The target is the Fe-S cluster protector protein of a Chloroflexota bacterium: MGGGVRSEGPAVSVCSPAASDMSSIVCVRCGRIAEPMSEPPTGGPLGRQVQASVCPDCWAEWREVSGRVIAHYGLNMGNPDHRHQLRELMKEFLNLASGHQDQAGQ

The starting binder is a 120-residue nanobody (VHH): QVQLQESGGGLVQAGGSLRLSCAASGSISNFNEAGWYRQAPGKQRELVAAIIGGRVTIYANSVKGRFTISRDNAANTVYLQMNSLKPEDTAVYYCNVFNPFKSSSDNSYWGQGTQVTVSS

Modelled complex:
């Protein structure tokens, strides 16, 4: 990481400490700087996306919220339509855009 | 707190349409989700349709393609457009609002219900 600022000449007013902490993220839902979760919290590419962009506190809030949604509407996680709708709700709740671009790349 | 009043029910012939409305007396902006349930005589209340989050919708399989849920936050109102009605849709329809961010018993409210009767 270059910190690049105004270090004029070797007379560094120094500078910031070197490299930003490589383990920090800026959470896409709440905007706070946080340490990412140590493991993807759910499977597949979406789990890796959440790990890379959503802080543990926002994920924990999603778990609580989704549990109440499932109970209130009687969602059946064996039903693929219900799983799809819950996944779409998760993306909306966590402010997850299609980070990979729709892979229609052609 | 929040009171919900359903309207738009009634008697209709099979194949017909009805639009149910659910007007709230308090602000429903504190309730992120809204839905319609129905209960036919001798049956348990079942989910018909819900808007969850901003725009995610859920429909019972028996009503997909025929019913559409919508919400107008400025009018404090939730709607259910029911097309191609069948006798099996006969039930009392209940409006519900829900806040999944709260764990307490005051996280949802129910209307009193409106009767829908579909004659063959």
């Amino acid at each position: 990481m270059g910190g690049g600022v105004r270090s004029e000449g070797p007379a560094v007013s120094v500078c910031s400490p070197a490299a930003s902490d490589m383990s920090s993220i800026v959470c896409v839902r709440c905007g706070r700087i946080a340490e990412p979760m140590s493991e993807p919290p759910t499977g597949g590419p979406l789990g890796r996306q959440v790990q890379a962009s959503v802080c543990p506190d926002c994920w924990a809030e999603w778990r609580e919220v989704s549990g109440r949604v499932i109970a209130h509407y009687g969602l059946n996680m064996g039903n693929p339509d219900h799983r799809h709708q819950l996944r779409e709700l998760m993306k909306e709740f966590l402010n997850l855009a299609s980070g990979h671009q729709d892979q229609a790349g052609q | 707190q929040v009171q919900l009043q359903e309207s738009g029910g009634g008697l209709v012939q099979a194949g017909g349409s009805l639009r149910l409305s659910c007007a709230a007396s308090g602000s429903i902006s504190n309730f992120n989700e809204a839905g319609w349930y129905r209960q036919a005589p001798g049956k348990q209340r079942e989910l018909v349709a819900a808007i969850i989050g901003g725009r995610v919708t859920i429909y019972a399989n028996s009503v997909k393609g025929r019913f559409t849920i919508s919400r107008d936050n400025a009018a404090n109102t939730v709607y259910l457009q029911m097309n191609s009605l069948k006798p099996e849709d006969t039930a009392v329809y209940y409006c519900n609002v829900f806040n999944p961010f709260k764990s307490s018993s005051d996280n949802s409210y129910w209307g009193q219900g409106t009767q829908v009767t579909v004659s063959s």

The site is mostly helical, with nonpolar target residues (Val65, Val69, Tyr73, Leu89, Phe93) among polar and charged ones. In the binder's CDR3, Phe98 lies against target Arg68, Val69, His72 and Tyr73, while the CDR2 backbone hydrogen-bonds to target Glu92. Numbering is sequential along each chain and follows no antibody scheme.

Every structure here, and every gain, loss or tie, is computed rather than measured. Each design adds substitutions to the parent sequence, meaning the best binder so far.

## Design 1

Per the model, Gly53Tyr with Val56Phe probably lowers affinity sharply. In CDR2, Tyr53 rests on target Leu89 and Glu92, which glycine only grazes. Phe56 keeps target Glu88 but gives up valine's contacts with target Gln85 and Leu89. Binder residues 54 and 55 lose their backbone hydrogen bonds to target Glu92, suggesting that the added bulk displaces the loop.

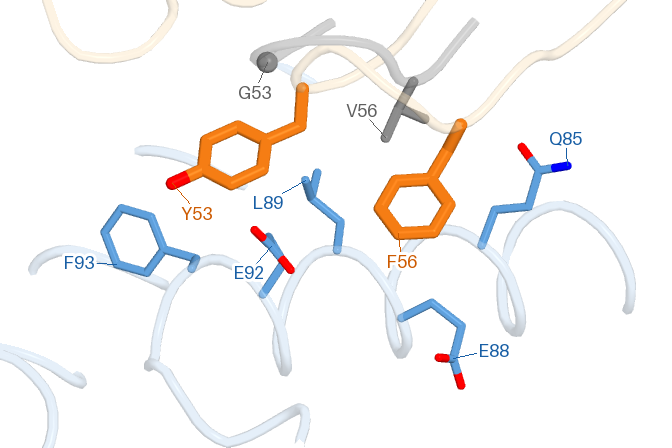
Gly53Tyr and Val56Phe near target Gln85, Glu88, Leu89 and Glu92, with old side chains gray, new ones orange and target residues blue. Here and below, any dashes link polar atoms that lie close in one sampled model; only those that persist from model to model count as bonds in the text.

## Design 2

Following Gly53Arg, Arg55Thr and Phe101Tyr, the binder is predicted to bind far more weakly. In the parent sequence, the Arg55 backbone bonds to target Glu92, and Phe101 in CDR3 touches target Val65 and Phe93. The variant cannot be placed reliably on the target, so the cause stays open.

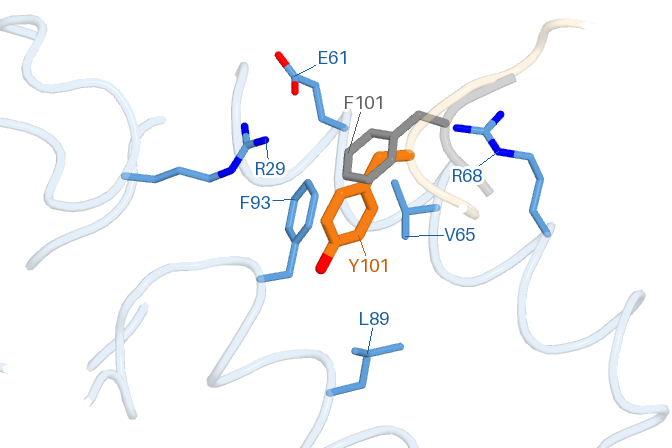
Phe101Tyr with target Glu61, Val65, Arg68 and Phe93.

## Design 3

Note on Gly54Leu with Phe98Ser: predicted binding goes down steeply. No dependable pose emerges. Serine is probably too small to replace the Phe98 ring against the target helix, but leucine could also disturb the backbone bond from binder residue 54 to target Glu92.

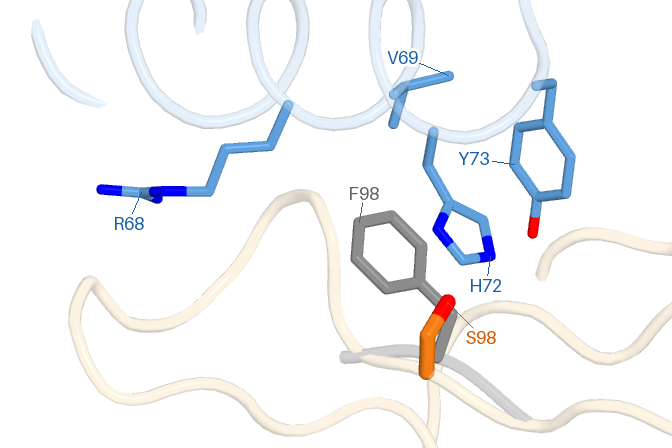
Phe98Ser laid onto the parent sequence's pose, with target Arg68, Val69, His72 and Tyr73.

## Design 4

With Glu33Ala, Arg55Gly and Val56Ser in place, modelled binding is weaker than for the parent sequence. Ala33 in CDR1 still touches target Tyr73 but cannot make glutamate's hydrogen bond to it. Gly55 loses the backbone bond to target Glu92, and Ser56 only brushes target Gln85 and Glu88. New packing of binder Tyr37 on target Tyr73 apparently does not compensate.

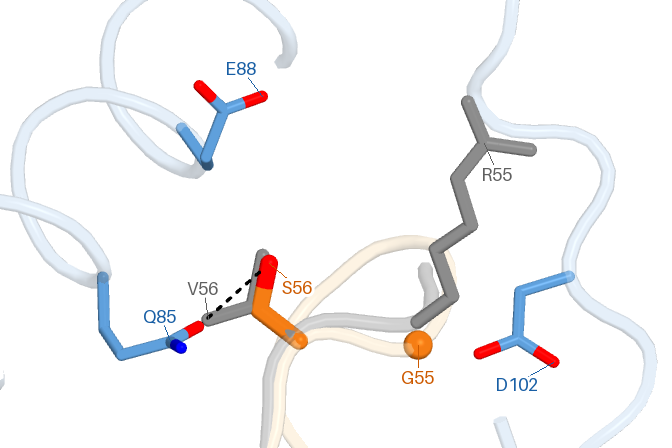
Arg55Gly and Val56Ser near target Gln85 and Glu88, with the old binder laid onto the new pose.

## Design 5

Computed scoring of Phe98Ser places it below the parent sequence. Serine holds none of the ring's contacts with target Arg68, Val69, His72 and Tyr73. The effect spreads: binder Asn96 loses its hydrogen bond to target His72, Pro100 leaves target Val65, and Arg55 trades its backbone bond to target Glu92 for a salt bridge with target Glu88. The ring appears to seat its neighbors too.

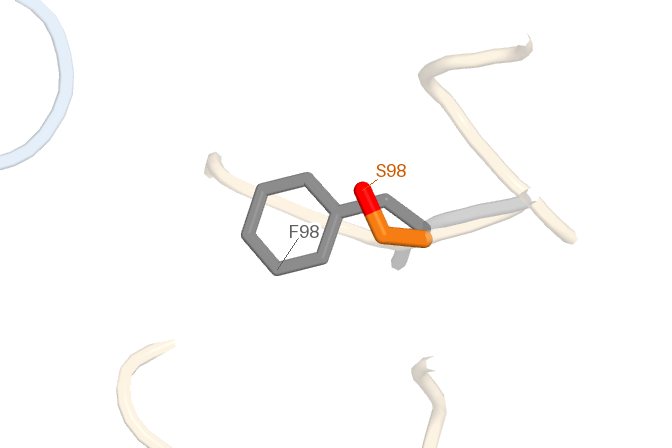
Phe98Ser with the old binder laid onto the new pose and no target residue within drawing range.

## Design 6

Gly53Pro with Val56Thr is predicted to strongly disfavor complex formation. There is no trustworthy pose to inspect. Proline may forbid a backbone shape that glycine allows near target Glu92, while threonine brings a hydroxyl to where valine meets target Leu89.

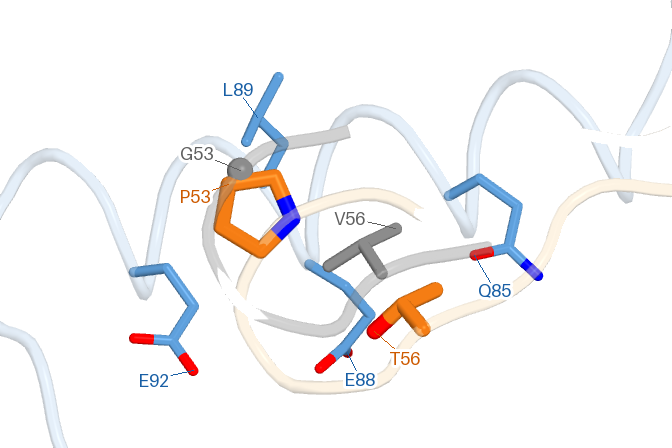
Gly53Pro and Val56Thr with target Gln85, Glu88, Leu89 and Glu92.

## Design 7

Per the model, Ile52Ser, Phe101Leu and Lys102Ile together probably do not alter affinity. In CDR2, Ser52 exchanges isoleucine's packing on target Tyr73 and Leu89 for a hydrogen bond to target Glu92. In CDR3, Leu101 keeps target Phe93 but not target Val65, and residue 102 still only skims target Arg68. Gains and losses may cancel, and the starting binder remains the parent sequence.

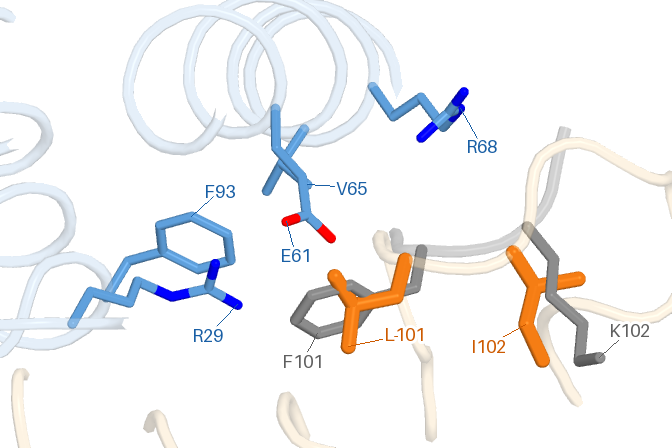
Phe101Leu and Lys102Ile with target Val65, Arg68 and Phe93.

## Design 8

Following Gly53Val, Val56Leu and Asn96Thr, the binder is expected to bind much more weakly. Its placement is too uncertain to read contacts from. Larger side chains could crowd CDR2 near target Leu89, and threonine in CDR3 might miss the hydrogen bond that Asn96 makes to target His72.

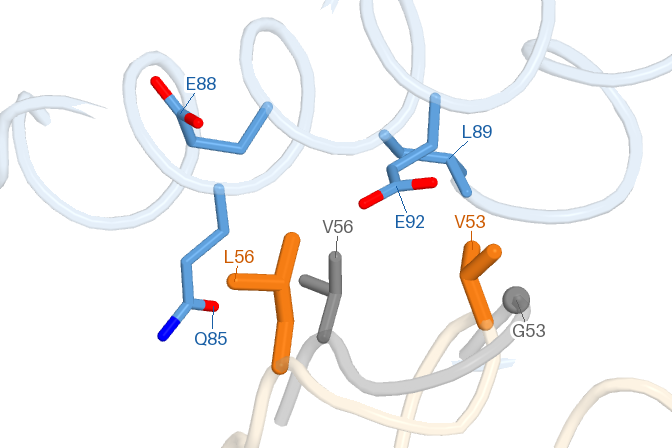
Gly53Val and Val56Leu with target Gln85, Glu88, Leu89 and Glu92.

## Design 9

Note on Phe101Thr: predicted binding goes up. This CDR3 position keeps its contact with target Val65 and loses the one with target Phe93. An aromatic ring seems unnecessary here, though the contacts do not explain why threonine does better. Phe101Thr joins the parent sequence.

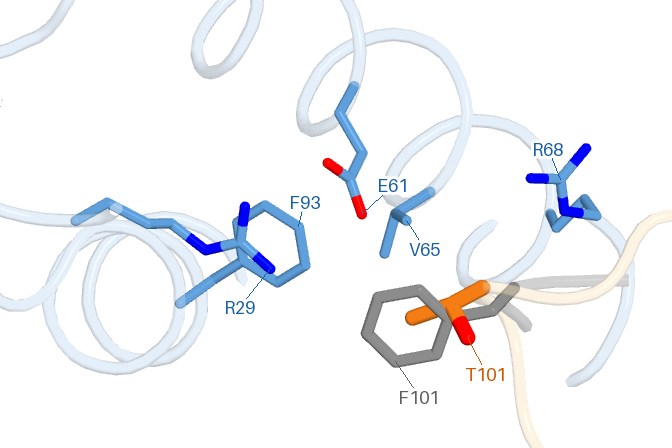
Phe101Thr with target Glu61, Val65, Arg68 and Phe93.

## Design 10

With Ser103Thr and Asn107Gln in place, computed binding is about the same as for the parent sequence. Both CDR3 positions make only glancing contact with target Arg68 before and after, so these conservative substitutions probably lie too far out to matter. Neither is kept.

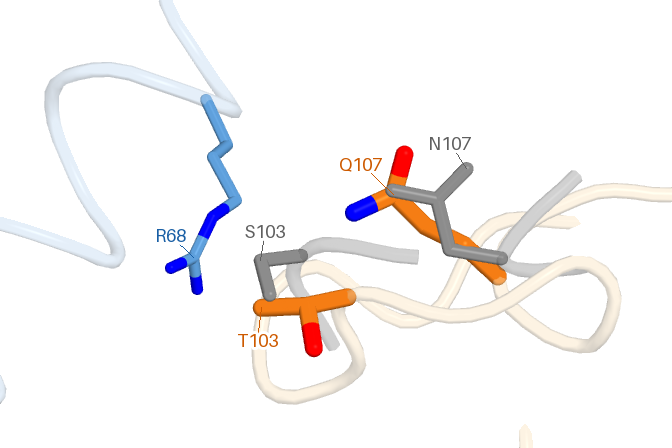
Ser103Thr and Asn107Gln with target Arg68.

## Design 11

Computed scoring of Ile51Val with Gly54Arg places the pair above the parent sequence. In CDR2, Arg54 retains glycine's backbone bond to target Glu92 and also packs against that residue, whose negative charge should suit arginine. Residue 51 loses a marginal contact with target Tyr73, and binder Ile58 leaves target Gln85. The arginine is a plausible contributor but is not tested alone. Both substitutions are carried forward.

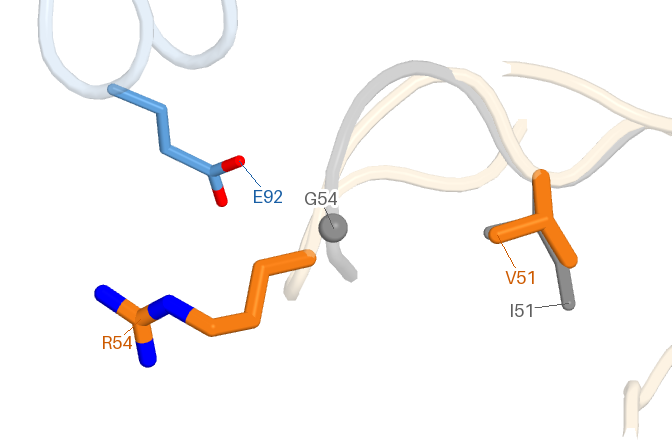
Ile51Val and Gly54Arg with target Glu92.

## Design 12

In the model, Gly53Ser with Lys102Arg likely disfavors complex formation. Ser53 gains a hydrogen bond to target Glu92, but the binder's Arg55 backbone loses its own. Arg102, like lysine, hardly reaches target Arg68. Even a small side chain at position 53 may disturb how the loop meets the carboxylate.

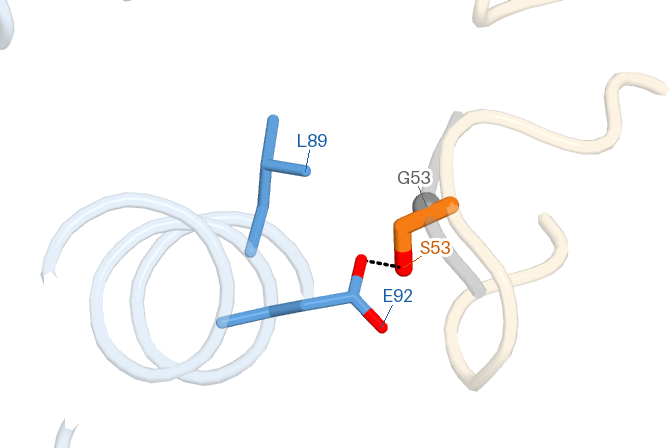
Gly53Ser with target Leu89 and Glu92.

## Design 13

Per the model, Arg55Gly with Val56Ser probably lowers affinity. Gly55 drops the backbone bond to target Glu92. Ser56 replaces valine's packing on target Gln85 and Glu88 with a hydrogen bond to that glutamine, which binder Ile58 touches again. The polar bond may be worth less than the lost contacts, since water competes for it.

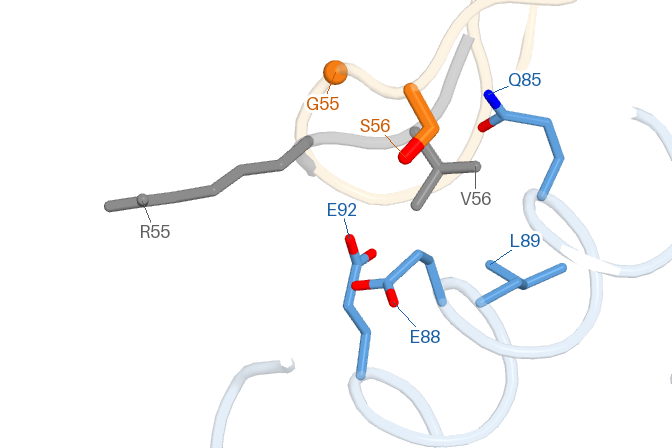
Arg55Gly and Val56Ser with target Gln85, Glu88, Leu89 and Glu92.

## Design 14

Following Glu33Leu, Ile52Ser and Arg55Gly, the binder is predicted to bind more strongly. Leu33 gives up glutamate's hydrogen bond to target Tyr73 but packs on both that ring and target Leu89, the residues Ile52 previously covered. Ser52 bonds to target Glu92 as residue 55 lets go of it. Binder Phe31 in CDR1 also settles onto target Leu89, Glu92 and Phe93.

The substitutions seem to cooperate, with CDR1 taking over the nonpolar surface and freeing position 52 for a polar role. None is isolated, and all three enter the parent sequence.

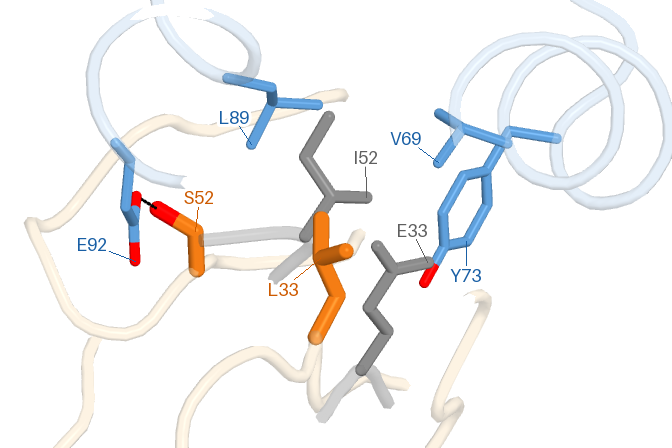
Glu33Leu and Ile52Ser with target Val69, Tyr73, Leu89 and Glu92.

## Design 15

Note on Leu33Tyr: modelled binding goes down. Tyrosine keeps leucine's contacts with target Tyr73 and Leu89 and adds target Val69, but binder Phe31 comes away from target Leu89, Glu92 and Phe93. The larger residue apparently costs its CDR1 neighbor more than it gains for itself.

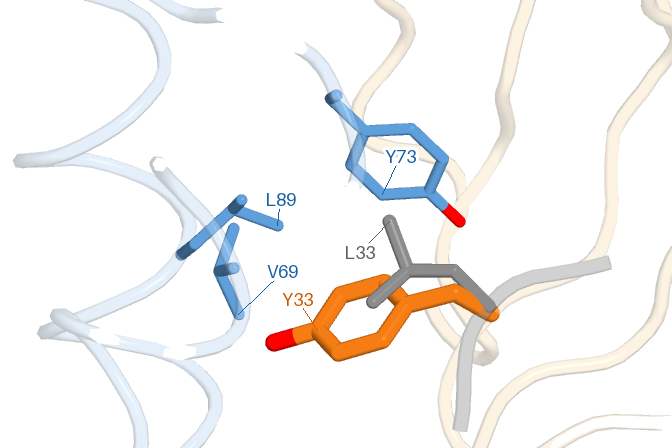
Leu33Tyr with target Val69, Tyr73 and Leu89.

## Design 16

With Ala50Ile and Phe98Met in place, predicted binding is far weaker than for the parent sequence. Met98 keeps the ring's partners except target Val69. Ile50 in CDR2 touches target Tyr73 as alanine does, while binder Ile58 loses that residue and gains target His82. Crowding around the tyrosine, the swap of a rigid ring for a flexible chain, or both could be responsible.

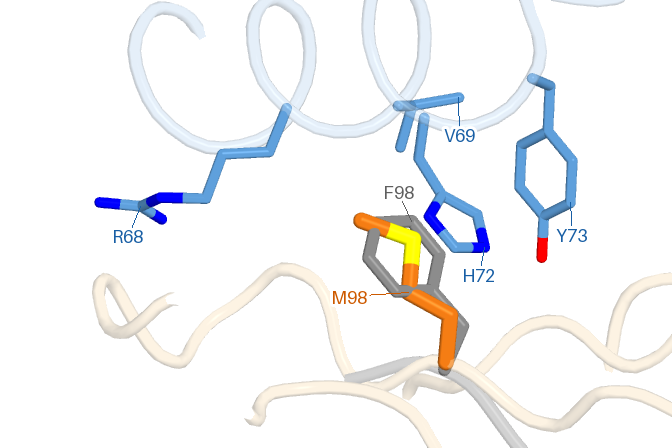
Phe98Met with target Arg68, Val69, His72 and Tyr73.

## Design 17

Computed scoring of Phe31Arg with Arg54Thr places the pair far below the parent sequence. Arg31 abandons phenylalanine's packing on target Val65, Leu89, Glu92 and Phe93 and sits near target Arg29, where like charges presumably repel. Thr54 adds a hydrogen bond to target Glu92 but lacks arginine's bond to the backbone of target Leu96. The backbone bonds from binder Gly53 to target Glu92 and from binder Thr57 to target Gln85 also disappear.

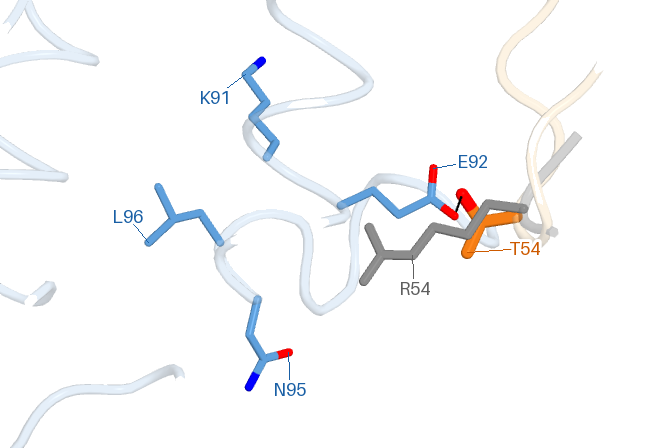
Arg54Thr with target Lys91, Glu92, Asn95 and Leu96.

## Design 18

Asn96Asp with Phe98Asp is expected to strongly disfavor complex formation. Asp96 loses the hydrogen bond to target His72, and Asp98 only grazes target His72 and Tyr73 where the ring made broad contact. Short, charged side chains are costly to remove from water and probably fit this partly nonpolar surface poorly.

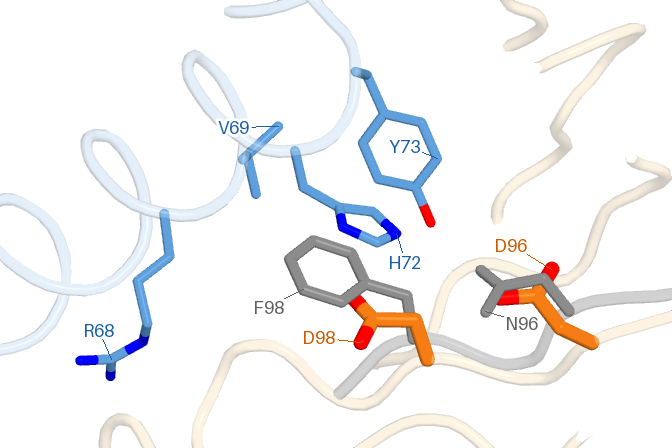
Asn96Asp and Phe98Asp with target Arg68, Val69, His72 and Tyr73.

## The resulting binder

Design 14 is the best overall, with a confidently modelled interface and predicted binding far better than at the start. It carries Glu33Leu, Ile51Val, Ile52Ser, Gly54Arg, Arg55Gly and Phe101Thr.

Its sequence is: QVQLQESGGGLVQAGGSLRLSCAASGSISNFNLAGWYRQAPGKQRELVAAVSGRGVTIYANSVKGRFTISRDNAANTVYLQMNSLKPEDTAVYYCNVFNPTKSSSDNSYWGQGTQVTVSS

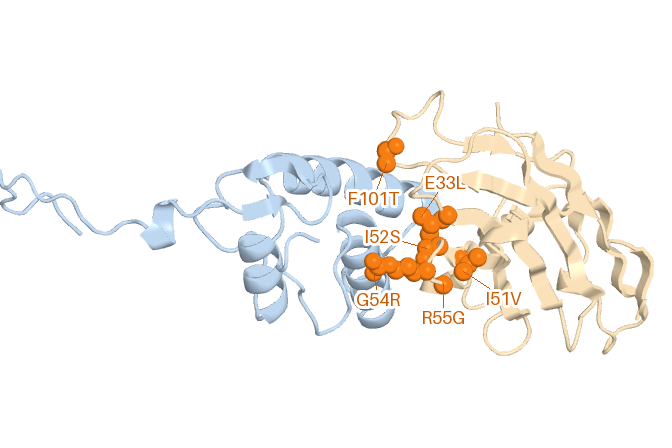
The whole final complex, with the target pale blue, the binder pale orange and side chains that differ from the start as orange spheres.

## What the target wants

The predictions favor nonpolar side chains of the right size over the target's helices. Binder Phe98 covers target Arg68, Val69, His72 and Tyr73, supported by hydrogen bonds from binder Asn96 and Tyr37 to the histidine. Binder Phe31 covers target Val65, Leu89 and Phe93, and leucine at position 33 appears to leave it room where tyrosine does not. At binder position 101, threonine is preferred to phenylalanine.

Around target Glu92, the predictions favor hydrogen bonds from CDR2, supplied by Ser52 and the backbones of Gly53 and Arg54, with Val56 packing alongside. Every design that replaces Gly53 or Val56 fares worse, although neither is changed alone, so both are best retained. The predictions also argue against small or charged residues at binder position 98, positive charge at 31, and any new contact that comes at the expense of a neighbor's hold on the target.